The target is a cupin domain protein from Alistipes: MSRNPLRELRGDPGGESGGVVSADSREARTGSTTIVDTSESWDGTALPSYPAGTPRITILRITIAPGERLAMHRHPVINAGVVLQGELTVVAENGLSKTFSAGSGIVELVNTFHYGENQGTVPVDLVMFYAGGADLPLSVKR

The starting design is a 79-residue minibinder: QILTEREQHDRLMDELENSGLSISEKINYLVDRQYDAYQRLAKQDPDSEEGKRDEVLYEALVAAYKYLAPLQEIEDLNQ

Folding the sequences together gives this model.
């Protein structure tokens, strides 16, 4: 019978055999891992400067149903995020594309038209952070 | 020669009103101009002639955007 490997990765010891469990066998620990650390968007282009003036932070939780494609748009501000579920395919206007799996970080294109698409059979679920300015939109449609 | 923010805004709005562009196209133009201006401002000495000129331009572009953005929202609802 197959096991859910994601349960093992979450540090949940449930279901493994009787090799359990002292306080020392608990898997959860304080710590950090790097998901993304870059000065480039996913296409290798250098990121622009942050906007001048008062910053404005926006965090969106985004869900894309299987088979859906979002409208072509661009972001005039730096934005980055993490895919929580599914696989997100991002396609730039010049045809370049990249697919991001659950657990992956995305540093999105800035001021370049692109769209996101779910080519899979599982909903895409992600969190996106926008490092904006008070008077700039998060996105502009074509 | 440095135009005031008001003079820049008025010139810009006249250009846009005479352009034949849709509200969506005007917003795209403004956001693109805002993006270019703030990128230059990030690299300029703010006390330079170019820096002062770009700051005034940026403020005018923001004002024009603030005027037009609500109209796009209304337009979207009427589709």
């Amino acid at each position: 019978m197959s096991r859910n490997p994601l349960r093992e990765l979450r540090g949940d010891p449930g279901g493994e055999s009787g090799g359990v469990v002292s306080a020392d066998s608990r898997e959860a620990r304080t710590g950090s891992t790097t998901i993304v650390d870059t000065s480039e968007s996913w296409d290798g282009t250098a990121l622009p400067s942050y906007p001048a003036g008062t910053p404005r932070i926006t965090i969106l939780r985004i869900t894309i149903a299987p088979g859906e494609r979002l409208a072509m748009h661009r972001h005039p501000v730096i934005n980055a995020g993490v895919v929580l579920q599914g696989e997100l395919t991002v396609v730039a206007e010049n045809g370049l594309s990249k697919t991001f799996s659950a657990g992956s970080g995305i540093v999105e294109l800035v001021n370049t038209f692109h769209y996101g698409e779910n080519q899979g059979t599982v909903p895409v679920d992600l969190v996106m952070f926008y490092a904006g300015g008070a008077d700039l939109p998060l996105s502009v449609k074509r | 020669q440095i135009l005031t923010e008001r003079e820049q805004h008025d010139r810009l709005m006249d250009e846009l009103e005479n352009s034949g562009l849709s509200i969506s196209e005007k917003i795209n133009y403004l956001v693109d101009r805002q993006y270019d201006a703030y990128q230059r401002l990030a690299k300029q000495d703010p006390d330079s002639e170019e820096g002062k000129r770009d700051e005034v331009l940026y403020e005018a572009l923001v004002a024009a955007y603030k005027y037009l953005a609500p109209l796009q929202e209304i337009e979207d609802l009427n589709q």

The site lies in the target's loops, around Pro48 to Ala52, Arg74, Pro76, Val110, Asn111 and Asp135 to Arg142, and the binder meets it with helices 2 and 3. All structures and binding effects here are computed, not measured. Each design edits the best binder so far, called the reference.

What is the expected outcome of E59K, which reverses a helix 3 charge that has no steady target contact?

Result: Binding is likely comparable to the reference. Lys59 makes no lasting contact either, and the edit is dropped.

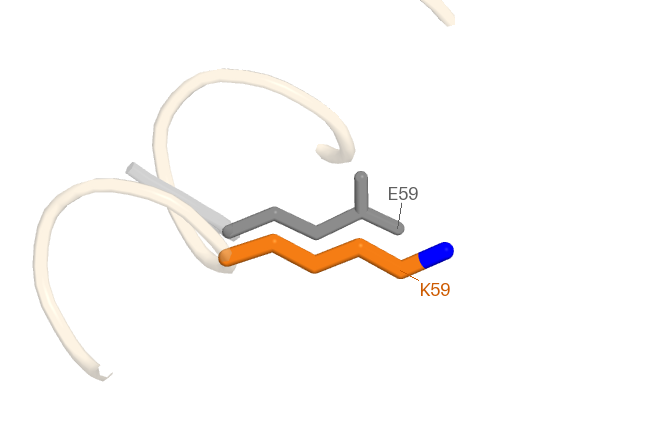
E59K, with no target residue near enough to draw; close-ups show old side chains in gray, new ones in orange and target residues in blue. Only one of the repeated predictions is pictured each time, with dashes for its possible hydrogen bonds; the text counts only contacts that most of the models share.

In helix 2, Ser24 grazes target Arg142, Asp32 forms a salt bridge with target Arg74 and hydrogen-bonds to Asn111, and Tyr38 lies against target Tyr50, Pro51 and Leu136 while bonding to Pro76's backbone. Is a colleague right that S24K+D32N+Y38F binds more poorly?

Result: Yes, the prediction agrees, and no reliable pose emerges. Losing the aspartate's charge may matter, but the edits cannot be separated.

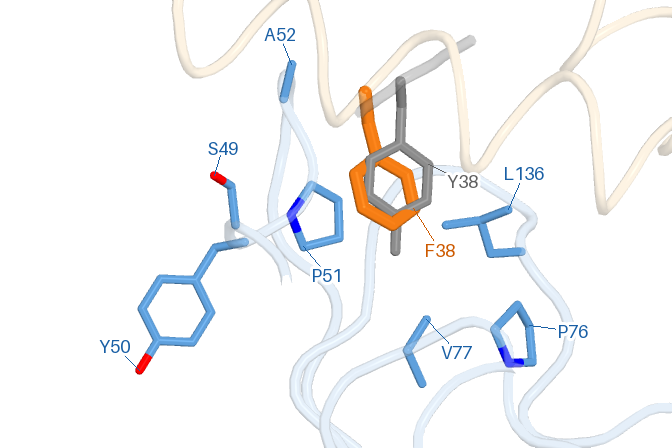
Y38F beside target Tyr50, Pro51, Pro76 and Leu136.

Glu5, in helix 1, has no steady target contact. Is E5Q likely to hurt the interaction?

Result: No, it probably stays the same. Gln5 also stays out of the interface, and the reference stands.

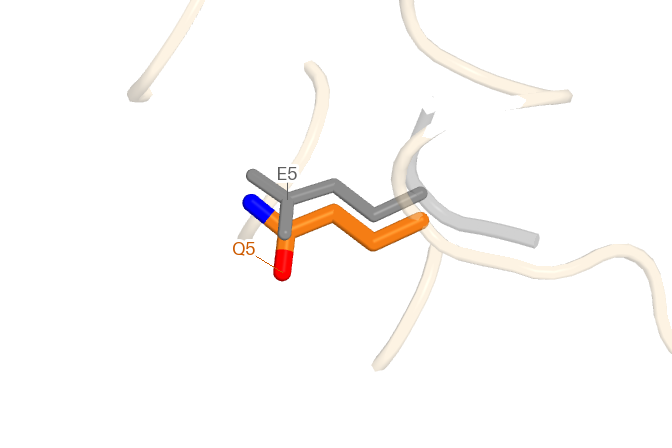
E5Q, with no target residue near enough to draw.

Tyr35, in helix 2, rests against target Pro48, Pro76, Val110 and Asn111. How does Y35N affect affinity?

Result: Predicted affinity decreases, and the binder's placement becomes uncertain. A small amide probably cannot cover this largely nonpolar patch as a ring does.

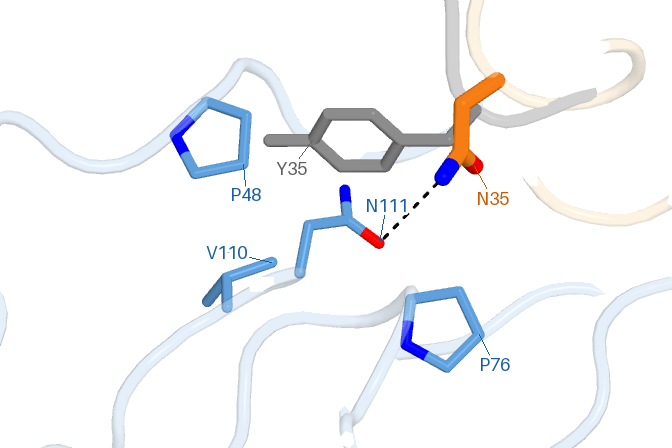
Y35N with target Pro48, Pro76, Val110 and Asn111.

Helix 3's Val62 and Lys66 both touch target Asp135, the lysine through a salt bridge. Is Y35L+V62Y+K66F, which also replaces the Tyr35 ring, a weaker or stronger partner?

Result: Weaker, by prediction, with no dependable pose. Leucine may fit the patch poorly, or two aromatics may make poor neighbors for a target carboxylate.

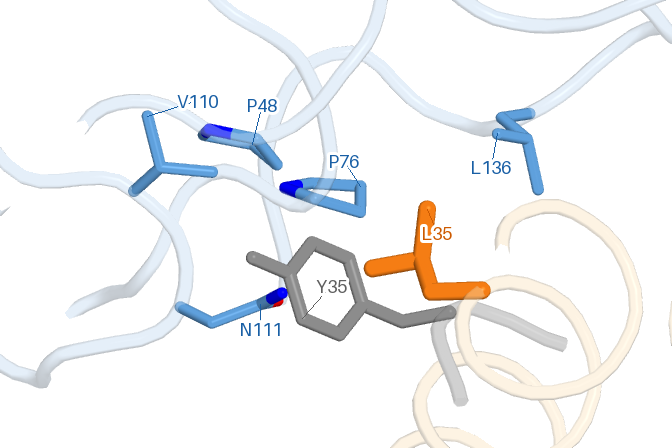
Y35L with target Pro48, Pro76, Val110, Asn111 and Leu136.

Gln39, in helix 2, touches target Pro48 and bonds to Ser49's backbone, while Tyr65, in helix 3, lies on target Pro137. Does D32E+Q39R+Y65R, which also lengthens the acid paired with target Arg74, do anything to binding?

Result: Yes, modelled binding weakens and the pose is unresolved. Glutamate may overreach, or the arginines may suit proline surfaces poorly.

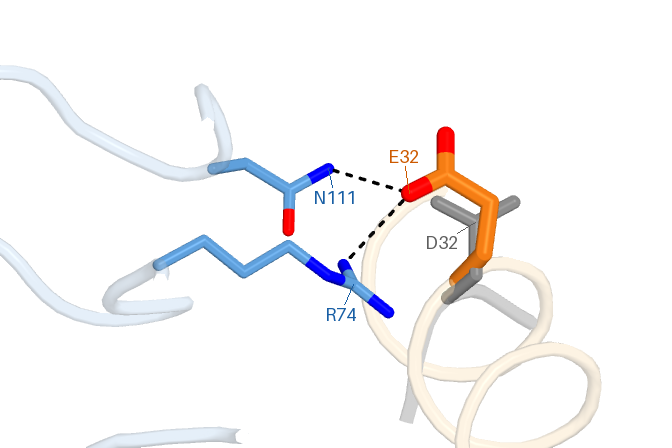
D32E with target Arg74 and Asn111.

What should we expect from Y38N, which removes the ring lying against target Tyr50, Pro51 and Leu136?

Result: Binding is likely much improved, and this design becomes the reference. Asn38 sits against target Pro51 and Ala52 and hydrogen-bonds to Ala52's backbone. Binder Tyr58 now reaches target Asp135, while binder Gln34 no longer packs against Leu136. A compact amide may fit this loop better than a bulky ring.

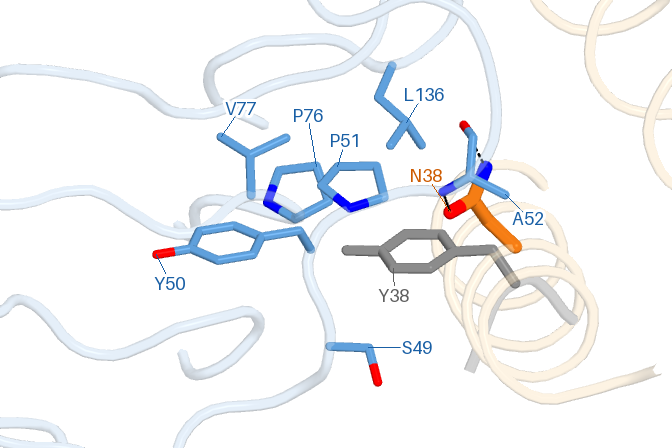
Y38N with target Tyr50, Pro51, Ala52, Pro76 and Leu136.

Along helix 2, Ser24 now bonds to target Arg142's backbone, Asn28 bonds to target Arg74 and Lys141's backbone, and Lys43 brushes target Ser49. Is it true that S24N+N28S+K43G binds more poorly?

Result: Yes, it is predicted to. Ser28 keeps Arg74 but misses Lys141, Asn24 only skims Arg142, and Gly43 has no steady contact. The lost backbone bonds may outweigh a new one from binder Gln34 to target Asp135.

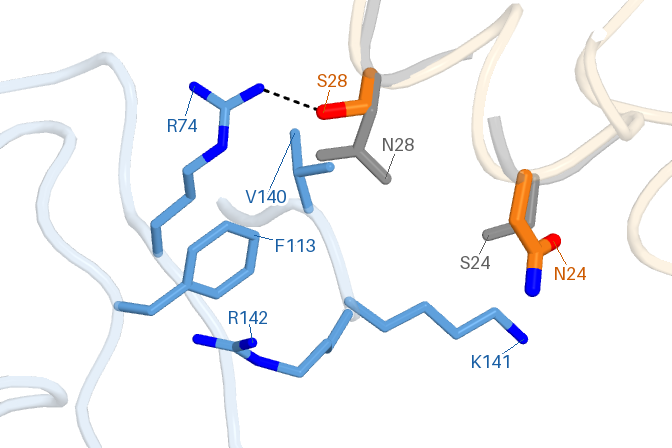
N28S and S24N with target Arg74, Lys141 and Arg142.

Asn28 links target Arg74 and Lys141, helix 2's Leu41 grazes target Ala52, and helix 3's Tyr58 rests on target Asp135. Is N28I+L41M+Y58A likely to hurt?

Result: Yes, it likely hurts badly, leaving no trustworthy pose. Isoleucine's side chain cannot hydrogen-bond and alanine lacks tyrosine's reach, though neither edit is isolated.

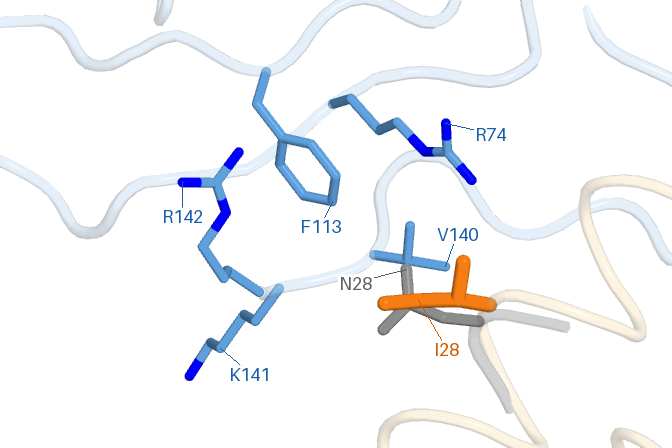
N28I with target Arg74, Val140 and Lys141.

Asp32 pairs with target Arg74, Tyr35 covers the target's Pro76 patch, and Gln39 bonds to target Ser49's backbone. What effect does D32Q+Y35W+Q39M have on affinity?

Result: Computed affinity falls sharply, and no convincing pose is found. The lost charge, larger ring and missing amide could each contribute.

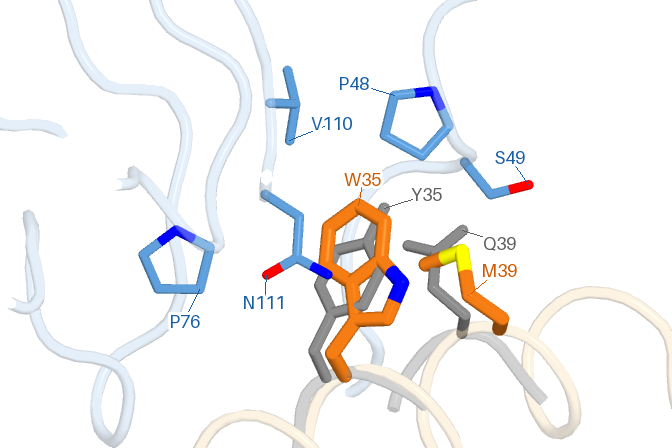
Y35W and Q39M with target Pro48, Ser49, Pro76, Val110 and Asn111.

Helix 2's Val31 nestles against target Pro76, Pro137 and Val140, one turn from Tyr35 and its patch. Binder Asp76, in helix 3, brushes target Lys141. Is V31Y+Y35R+D76N a stronger or weaker partner?

Result: Much weaker, it appears from the prediction, which settles on no clear pose. Tyrosine may crowd valine's niche, and arginine brings charge to a mostly nonpolar surface.

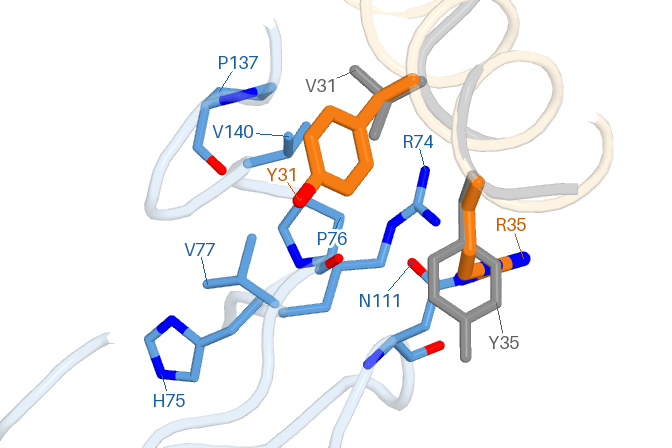
V31Y and Y35R, laid onto the earlier pose, with target Arg74, Pro76, Asn111, Pro137 and Val140.

Leu41 makes only glancing contact with target Ala52. Does L41F change binding at all?

Result: Yes, predicted binding weakens greatly. Phe41 does pack against Ala52, so the contacts do not explain the loss.

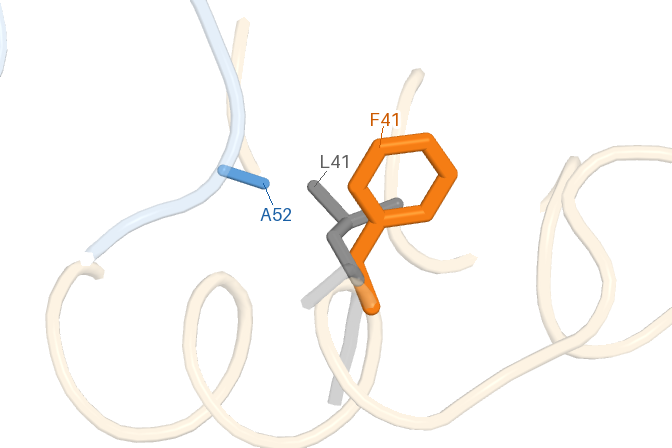
L41F beside target Ala52.

In helix 3, Tyr65 lies on target Pro137, Gln72 has no steady contact, and Asp76 skims target Lys141. What outcome is expected for Y65A+Q72M+D76N?

Result: Binding is likely much impaired. The pose shifts, Ala65 and Met72 hold no steady contacts, and Asn76 grazes target Leu60. Despite gains elsewhere, binder Val31 leaves target Pro137 and Val140, and binder Tyr35 leaves target Pro76. The Tyr65 ring may have helped hold the binder in place.

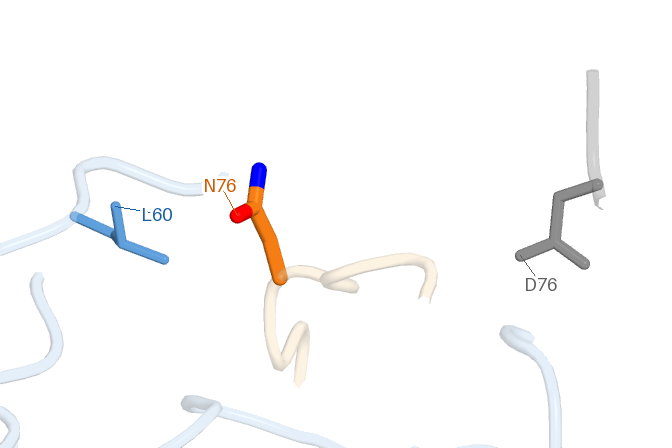
D76N near target Leu60, with the old binder laid onto the new pose.

Ala42, in helix 2, lightly touches target Ser49, Tyr50 and Ala52. Would a colleague be right to expect poorer binding from A42Y?

Result: Yes, far poorer in the model. Tyr42 presses on Ser49 and binder Asn38 gains a bond to Tyr50's backbone, but binder Tyr58 loses target Asp135. There may be too little room for a ring here.

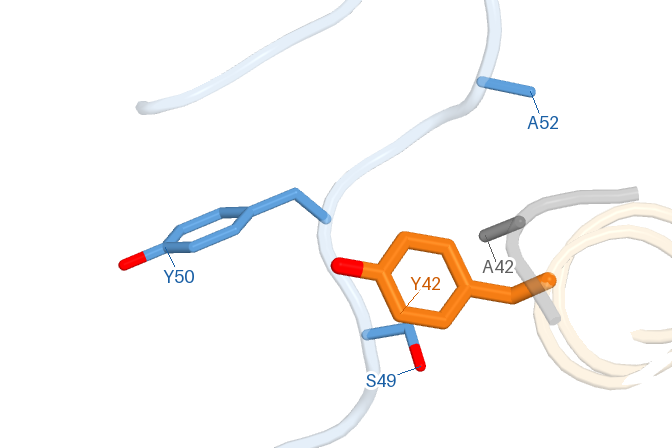
A42Y with target Ser49, Tyr50 and Ala52.

Tyr35 and Tyr65 rest on target surfaces that include Pro76 and Pro137 respectively, while Asn38 meets target Pro51 and Ala52. Might Y35F+N38S+Y65F hurt the interaction?

Result: Yes, it likely does. Both phenylalanines keep the tyrosines' contacts, while Ser38 keeps the Ala52 backbone bond but loses the packing. Serine may be too small, although the missing tyrosine hydroxyls could also matter.

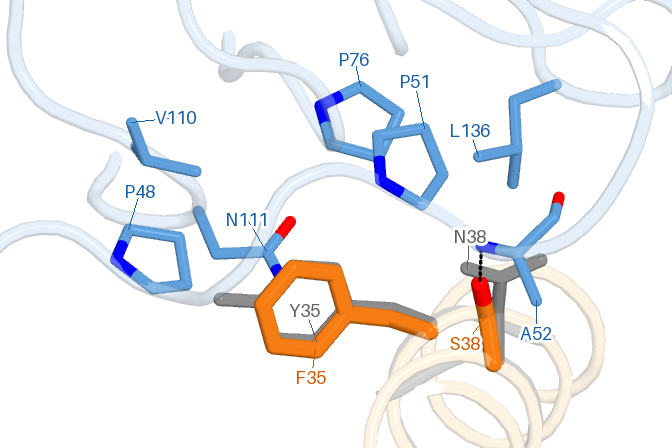
Y35F and N38S with target Pro48, Pro51, Ala52, Pro76, Val110 and Asn111.

Gln8, in helix 1, and Glu59 and Leu61, in helix 3, have no steady target contacts. How does Q8M+E59K+L61A affect affinity?

Result: Predicted affinity increases, and this design becomes the reference. The new residues also stay off the target, but binder Tyr58 moves from target Asp135 to Leu136, and binder Val31 loses target Pro137. The effect is presumably indirect. E59K alone was neutral in the starting design, and no single edit can take the credit.

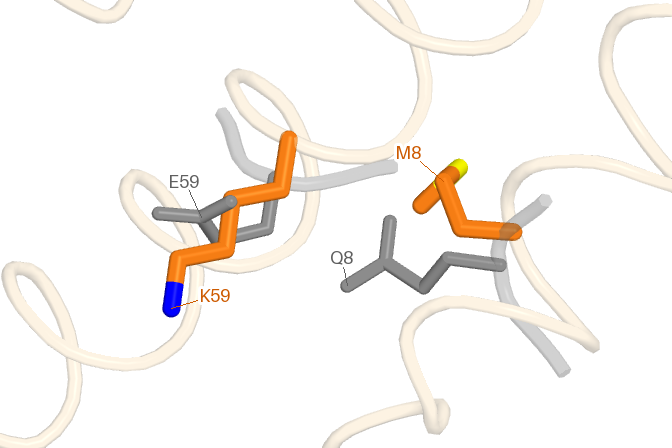
E59K and Q8M, with no target residue near enough to draw.

In helix 3, Val62 touches target Asp135, while Gly51 and Ala63 make no steady contact. Is G51A+V62A+A63V a weaker or stronger partner?

Result: Apparently neither, by prediction, so the reference stays. Ala62 still meets Asp135, and binder Gln34 and Tyr58 gain bonds to that residue's backbone. A smaller side chain seems tolerable at position 62.

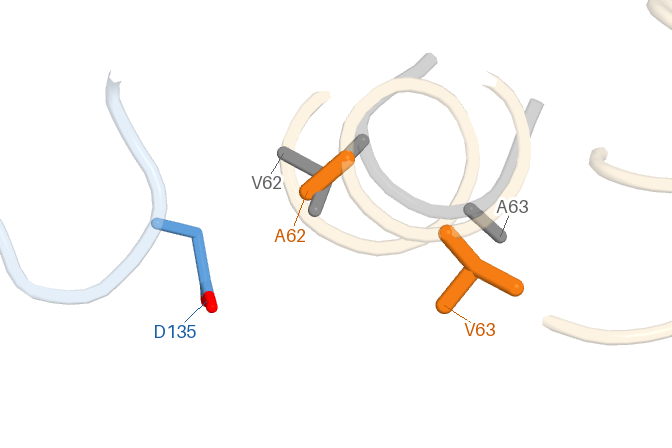
V62A and A63V with target Asp135.

Tyr35 now lies against target Pro76, Val110 and Asn111. Does Y35K do anything to binding?

Result: Yes, it greatly weakens modelled binding, and no credible pose remains. A flexible, charged chain is probably a poor substitute for a flat ring on this patch.

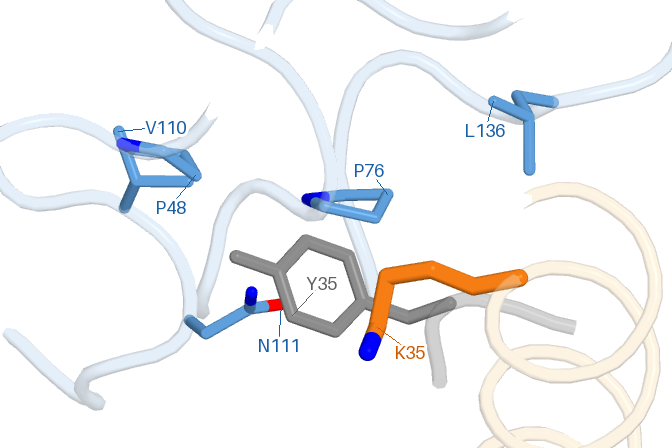
Y35K with target Pro48, Pro76, Val110, Asn111 and Leu136.

The best design carries Q8M+Y38N+E59K+L61A and is predicted to bind far better than the start, with a confidently modelled interface: QILTEREMHDRLMDELENSGLSISEKINYLVDRQYDANQRLAKQDPDSEEGKRDEVLYKAAVAAYKYLAPLQEIEDLNQ

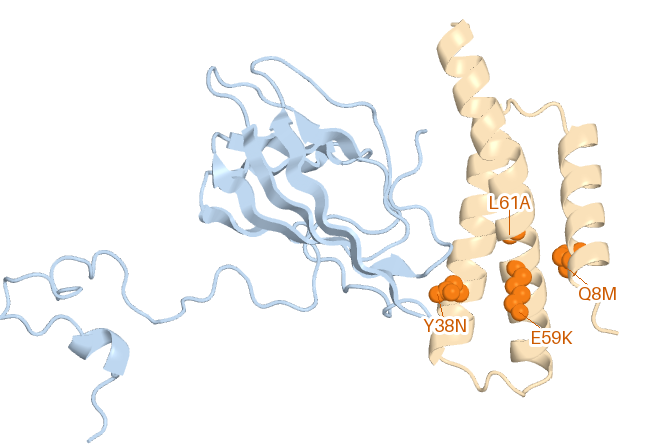
The final complex, with the target pale blue, the binder pale orange and side chains that differ from the start as orange spheres.

The predictions favor a helix 2 that fits the target's loops closely. Binder Tyr35 covers target Pro76, Val110 and Asn111, with compact Val31 nearby on Pro76 and Val140. At position 38, asparagine is favored over tyrosine and bonds to target Ala52's backbone. Binder Asp32 and Asn28 hold target Arg74, while binder Ser24, Asn28 and Gln39 bond to the backbone of target Arg142, Lys141 and Ser49 respectively.

Helix 3 adds the rings of Tyr58 and Tyr65 on target Leu136 and Pro137, a small side chain at 62, and salt bridges from binder Lys66 and Asp76 to target Asp135 and Lys141. Support for most of these positions comes from combined edits, so their individual weight is uncertain. Single edits give the clearest warnings: the predictions disfavor asparagine or lysine at 35, and aromatic bulk at 38, 41 or 42, even where it adds a contact.